The starting design was a 65-residue minibinder that sat with one strand along an edge of its target, the heat shock protein HslJ from Roseococcus, and a helix and loop across the neighbouring surface. All structures and binding effects described here were computed, not measured.

Target: MRHAIIALAVTLGACATPPAPATLTGPEWRLESIAGAAPARPSTLRFEEGRLAGRGPCNNYGGSWRMEEGRLRTGPLIATRMACPEPAMGQEAVVLRLIETGRIARLTGDRLELVGSDGTRLVARR

Starting binder: GEPPFLEYEFRANLDDLSDEELEELKDIMRDLLFGDERFAPPDGGDPEEQYEAFLEFIEEEKERR

Predicted starting complex, target first:
């Protein structure tokens, strides 16, 4: 008879491909939003093995980092000591705070989001 | 002579760092100062002078504890 079995177990293949580890390392992340506002000046963040470095809206900065149980941990950051007019200085304080104390809220192949305990977000793309 | 002028600041409380973490700062600073043009001293300052001042500062910090 024609009542064929409907094989609903479609192997989509897509679910069988683990994503490449979302790679914090390698790309230069370009900051797109700092607390909801575009950066006053082009700003970046790059992770390498054990090291991070970046350009804030005013100063350049760097330090160490590691992942512990899925959480970003950073060592002390070192930054240049230039002074810039607002909003660059205020934005930079947010960036550095989120790198130092925030957590990764999202990491995909093209998007990185950090979030602080107060809900403030930094969004970067590669 | 004048004391060295550091063009860089720390974002963490150095008193909370171990001696090993203080030593790691030397490597980080070297990597940034000499491997990343964006981290060069402002106004054309001399990165070798900044690095030597940094090393002296770190050693003084370790000896203070």
């Amino acid at each position: 008879m024609r009542h064929a079995i409907i094989a609903l177990a479609v192997t989509l293949g897509a679910c069988a491909t683990p994503p490449a580890p979302a790679t914090l390392t390698g790309p230069e992340w370009r900051l797109e939003s700092i607390a909801g506002a575009a950066p006053a000046r082009p700003s970046t963040l790059r992770f390498e093995e054990g090291r991070l470095a970046g350009r804030g809206p005013c100063n350049n900065y760097g330090g160490s980092w590691r992942m512990e149980e899925g959480r970003l941990r950073t060592g002390p950051l070192i930054a240049t000591r230039m002074a810039c007019p607002e909003p660059a200085m205020g934005q930079e304080a947010v960036v550095l705070r989120l790198i130092e104390t925030g957590r990764i809220a999202r990491l995909t192949g093209d998007r990185l989001e950090l979030v602080g305990s107060d809900g403030t977000r930094l969004v970067a793309r590669r | 002579g004048e004391p060295p002028f550091l063009e860089y600041e720390f974002r963490a409380n150095l008193d909370d760092l171990s001696d090993e973490e203080l030593e790691e700062l030397k490597d980080i600073m070297r990597d940034l100062l000499f491997g990343d043009e964006r981290f060069a001293p402002p106004d054309g300052g001399d990165p070798e002078e900044q690095y030597e001042a940094f090393l002296e500062f770190i050693e003084e910090e370790k000896e203070r504890r």

The binder's Glu7, Glu9 and Arg11 made backbone hydrogen bonds to target Arg81, Ala79 and Leu77, respectively. Binder residues Tyr8, Phe10, Leu25, Met29, Phe39 and Phe54 gathered around target Ile78, while Asp31, Asp36 and Arg38 formed salt bridges to target Arg51, Arg46 and Glu28.

## Candidate 1: I28T

The predicted interaction of the I28T variant lost strength against the starting design. Ile28, in the binder's first helix, had rested on target Gly63 and Ser64. Threonine is smaller, more polar and less suited to helices, so it may have covered that patch poorly, though the variant could not be placed reliably.

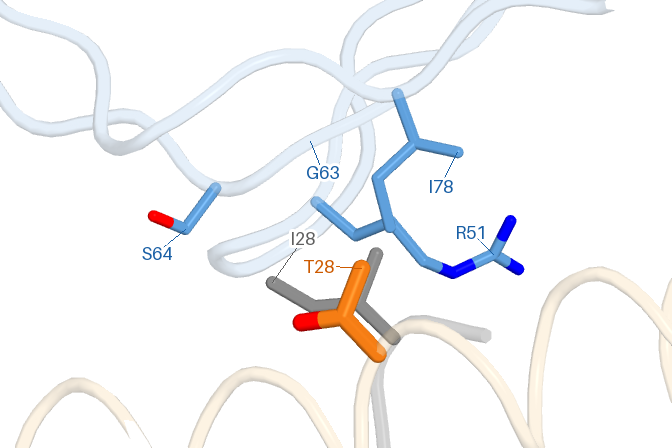
I28T near target Arg51, Gly63, Ser64 and Ile78, with the old side chain gray, the new one orange and target residues blue. Each close-up shows one of several predicted models, with close polar atoms joined by dashes; the text goes by what most predictions agree on, which may be fewer bonds.

## Candidate 2: F10M/L32R

Introducing F10M/L32R lowered predicted affinity sharply. The binder's strand residue Phe10 had touched target Ile78, and its helix residue Leu32 had covered target Gly62. Losing an aromatic ring or putting a charge on that uncharged patch could each hurt, but no dependable pose emerged and the effects were not separated.

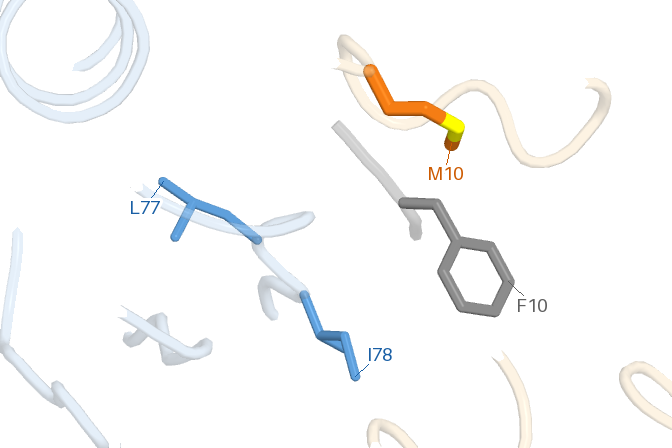
F10M beside target Leu77 and Ile78, with the variant laid onto the earlier pose.

## Candidate 3: L6G

Incorporating L6G was predicted to reduce affinity. Leu6, in the loop before the binder's strand, had only grazed target Arg81, and glycine made no lasting contact. So little contact was lost that added backbone flexibility seemed the likelier cause.

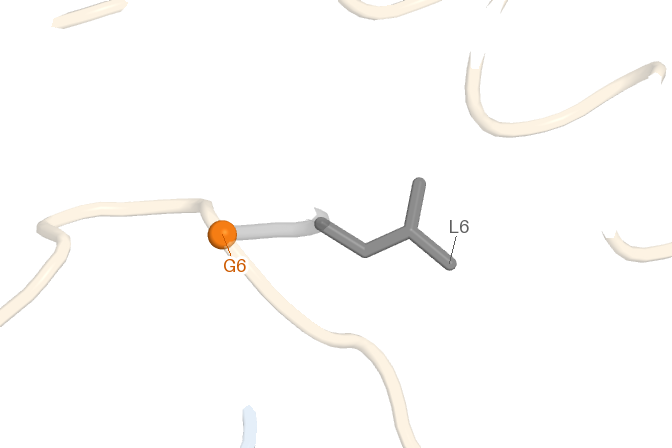
L6G with the old binder laid onto the new pose and no target residue close enough to draw.

## Candidate 4: E9M/F39M

The E9M/F39M variant made a weaker modelled interaction than the working design, still the original. Binder Glu9 had paired with target Ala79 and lain against target Arg81, while the binder's loop residue Phe39 had spanned target Asn60, Tyr61 and Ile78 through Thr80. Methionine offers neither the charge nor the ring, but the new pose was uncertain and either substitution could have been responsible.

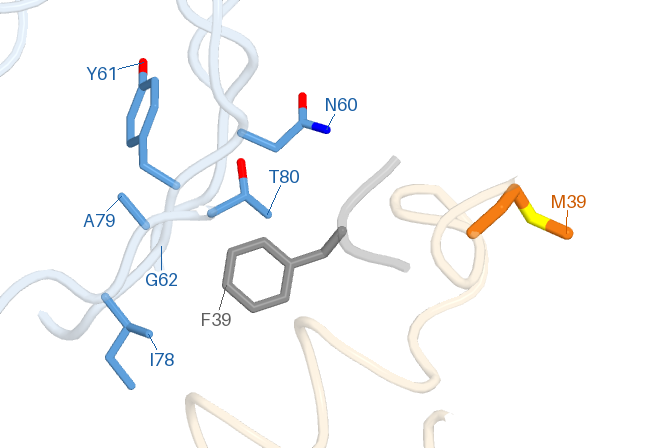
F39M laid onto the earlier pose, among target Asn60, Tyr61, Gly62, Ile78, Ala79 and Thr80.

## Candidate 5: L6K/E9L

Putting L6K/E9L into the binder lowered its computed affinity. Lys6 found no stable partner, and Leu9 only brushed target Leu77, giving up the backbone bond to target Ala79. The binder shifted, and its Glu7 and Arg11 lost their backbone bonds too, suggesting that the cost lay in disrupted strand pairing.

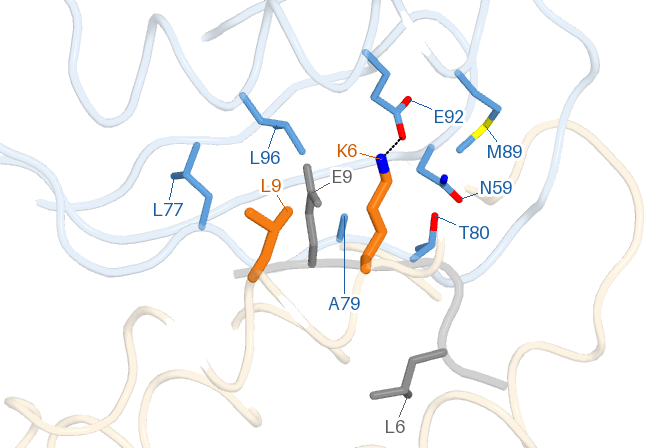
L6K/E9L near target Leu77, Ala79, Thr80 and Leu96, with the old binder laid onto the new pose.

## Candidate 6: L32M

L32M was expected to reduce affinity. The binder's Met32 stayed on target Gly62 and also reached target Ile78, but binder Phe39 lost its own contact with that isoleucine, and binder Arg38 lost a hydrogen bond to target Thr44. The longer side chain may have disturbed its neighbours.

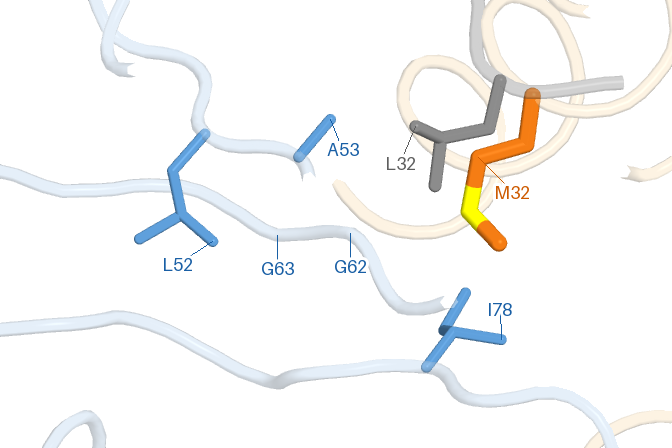
L32M among target Leu52, Ala53, Gly62, Gly63 and Ile78.

## Candidate 7: F5V/L6Q

With F5V/L6Q, the predicted interaction lost strength against the working design. In the binder's opening loop, Phe5 had made no persistent contact and Leu6 had scarcely reached target Arg81. Those contacts did not explain the loss, and the variant's placement was unreliable.

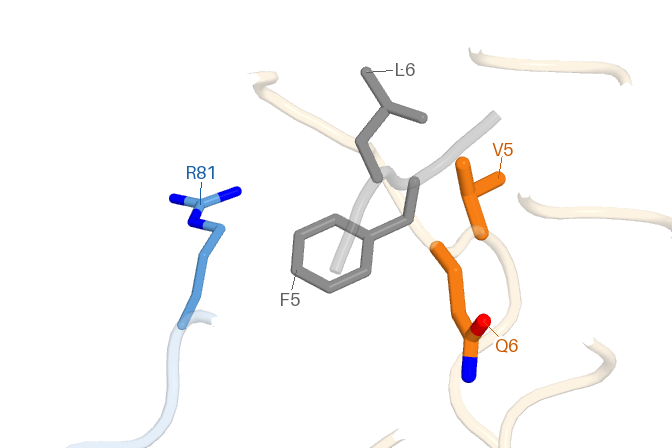
F5V/L6Q near target Arg81, with the variant laid onto the earlier pose.

## Candidate 8: L6K

Introducing L6K alone kept predicted affinity about the same. Like leucine, lysine just skimmed target Arg81. Binder Ile28 and Leu32 gained contact with target Ile78 as binder Phe54 lost it. The substitution was not carried forward, but its neutrality pointed to E9L as the likely problem in L6K/E9L.

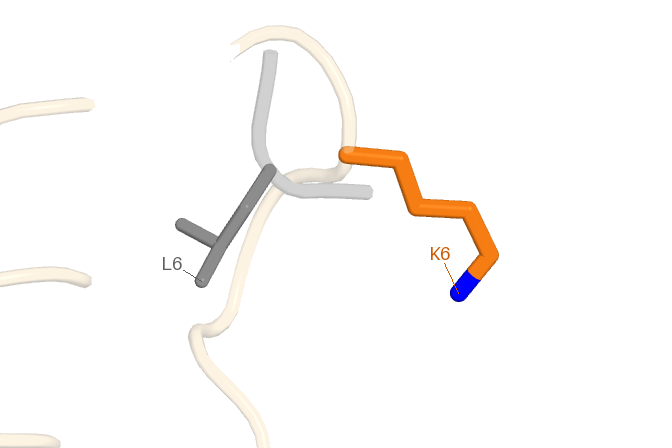
L6K, with no target residue near enough to draw.

## Candidate 9: G35R/R38N

Incorporating G35R/R38N was predicted to boost affinity greatly, and this became the working design. The binder's loop residue Arg38 had bonded to target Glu28, Thr44 and Asn60, but it also sat near the like charge of target Arg46. Asn38 instead settled onto target Ala53, Gly54 and Arg55, hydrogen bonding to the last, and binder Phe39 gained contact with target Gly62.

Less repulsion and a closer fit plausibly outweighed the lost salt bridge. Arg35, in the binder's first helix, held no regular target contact, but replacing glycine could have steadied that helix, so the credit belonged to the pair.

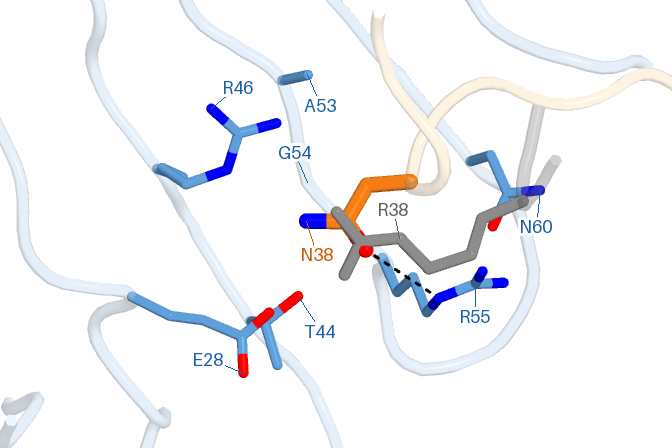
R38N among target Glu28, Thr44, Arg46, Ala53, Gly54, Arg55 and Asn60.

## Candidate 10: L32M

The modelled interaction of the L32M variant was far weaker than that of the new working design. Binder Met32 left target Gly62 for target Tyr61 and Ile78. Binder Phe39 came off target Gly62 and Ile78, and binder Ala40 lost its backbone hydrogen bond to target Asn60. Again, methionine seemed to gain contacts at the loop's expense.

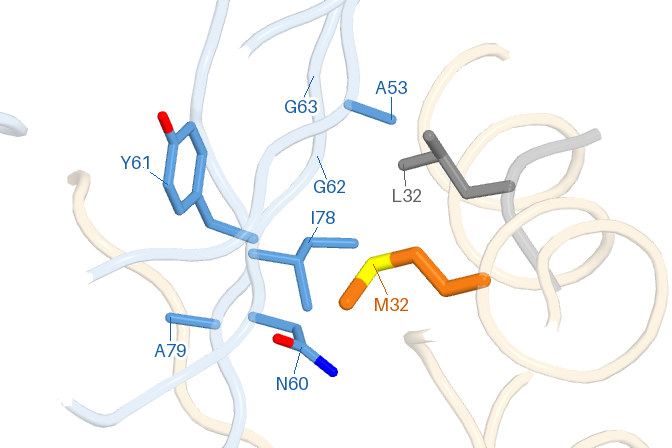
L32M near target Asn60, Tyr61, Gly62 and Ile78.

## Candidate 11: F54M

Introducing F54M into the binder's second helix lowered its expected affinity. Methionine still touched target Ile78, but binder Phe39 lost target Gly62 and binder Ala40 lost its bond to target Asn60. The rigid ring may have helped support that loop.

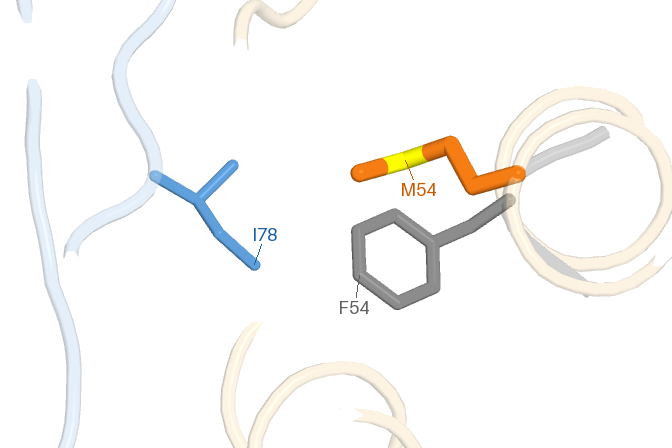
F54M beside target Ile78.

## Candidate 12: L17R/N38L

Incorporating L17R/N38L reduced computed affinity by a wide margin. In the binder's loops, Arg17 kept target Pro76 and added target Gly75, while Leu38 stayed on the same patch but traded the hydrogen bond to target Arg55 for a backbone one to target Asn60. The pose moved, breaking binder Glu7's bond to target Arg81 and taking binder Tyr8 off target Ile78 and Ala79. The loosened strand probably mattered, whichever substitution caused it.

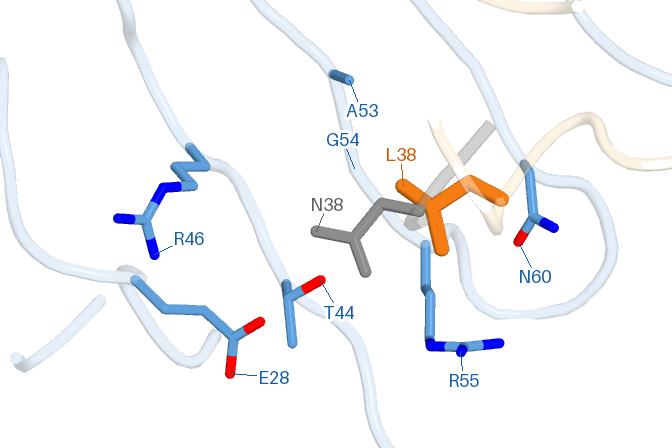
N38L near target Ala53, Gly54, Arg55 and Asn60.

## Candidate 13: E9V

The E9V variant's predicted interaction lost a great deal of strength against the working design. Binder Val9 kept both the backbone bond to target Ala79 and the contact with target Arg81, although binder Phe5, Leu14 and Asp31 each lost a packing contact. Glutamate's negative charge beside that arginine may have been the missing element, consistent with the losses in the pairs containing E9M and E9L.

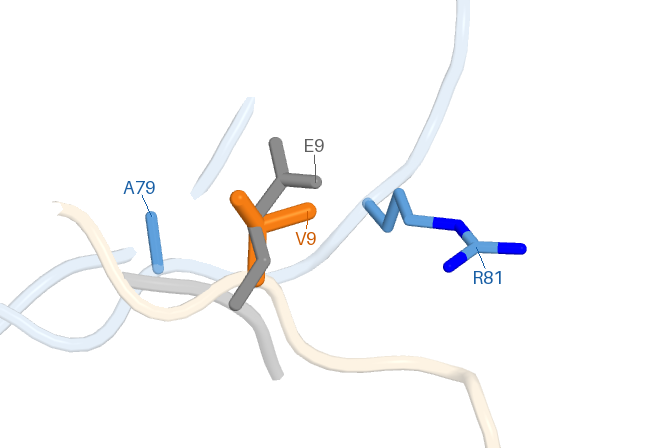
E9V beside target Ala79 and Arg81.

## Candidate 14: L25A

Introducing L25A raised predicted affinity, and it joined G35R/R38N in the working design. Leu25, in the binder's first helix, by then only grazed target Pro76, and alanine lightly touched target Ile78. Binder Glu21 came onto target Pro76 as binder Leu14 left it. Trimming an underused side chain may have let the helix settle better.

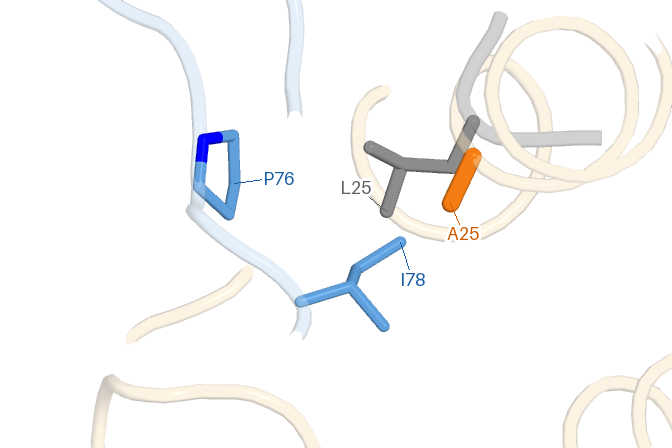
L25A near target Pro76 and Ile78.

## Candidate 15: P4L/Y8F

Incorporating P4L/Y8F was predicted to reduce affinity severely. The binder's loop position 4 had no consistent target contact either way, and its Phe8 kept tyrosine's contacts with target Ile78, Ala79 and Thr80. Yet the pose changed: binder Glu9 gained a salt bridge to target Arg81, while binder Leu32 and Phe39 left target Gly62. Losing either proline's rigidity or tyrosine's hydroxyl could have been the cause.

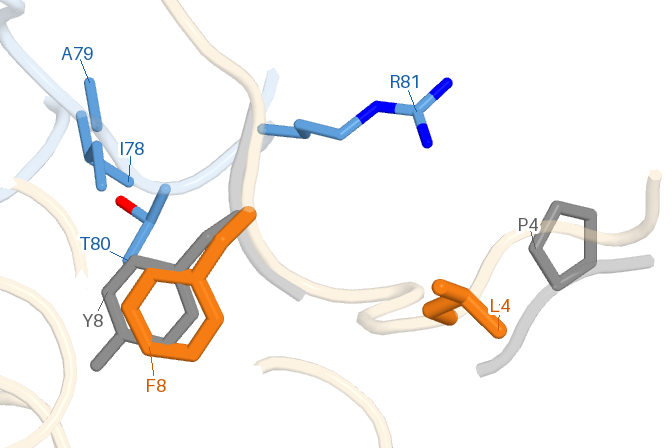
P4L/Y8F with target Ile78, Ala79, Thr80 and Arg81.

## Candidate 16: P4L/L32M

The P4L/L32M variant made a much weaker modelled interaction than the working design. Binder Leu4 again had no settled contact, and binder Met32 touched target Gly62 and Ile78. These contacts did not explain the drop, though L32M had already done poorly alone.

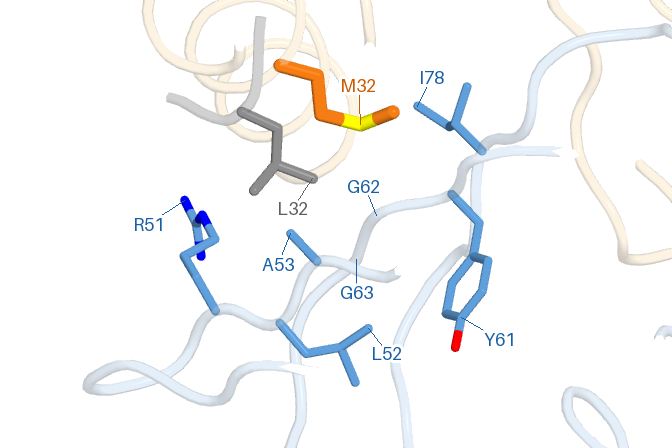
L32M near target Arg51, Tyr61, Gly62, Gly63 and Ile78.

## The final design

The best design overall was candidate 14, carrying L25A/G35R/R38N. It was predicted to bind far better than the start, with a confidently modelled interface.

Final binder: GEPPFLEYEFRANLDDLSDEELEEAKDIMRDLLFRDENFAPPDGGDPEEQYEAFLEFIEEEKERR

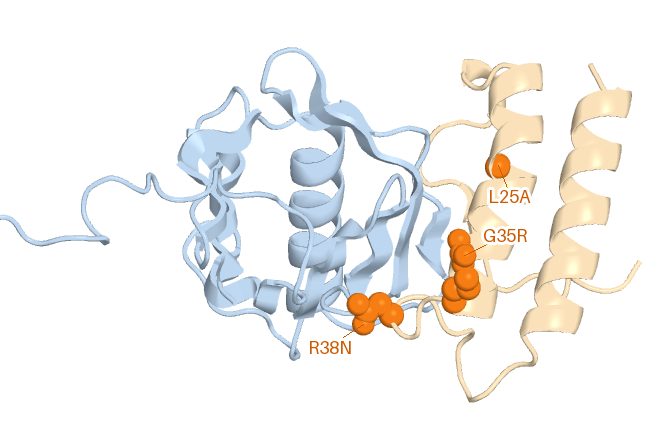
The final complex, with the target pale blue, the binder pale orange and the side chains changed by L25A/G35R/R38N as orange spheres.

The predictions favored a binder whose residues 7 to 11 paired backbone to backbone with target Leu77 through Arg81, with glutamate at position 9. Target Ile78 was best surrounded by the binder's aromatic Tyr8, Phe10, Phe39 and Phe54, together with Met29. Binder Ile28 and Leu32 supplied branched, nonpolar cover for target Gly62 through Ser64, and binder Asp31 supplied a negative charge for target Arg51. Small alanine was favored at binder position 25, as was neutral, polar Asn38 in combination with Arg35.

The predictions argued against methionine at binder positions 32 and 54, threonine at 28, glycine at 6 and nonpolar replacements at 9. Both pairs containing P4L also fared badly. Extra contacts generally did not pay when the strand pairing loosened or the binder's Phe39 loop lost its hold.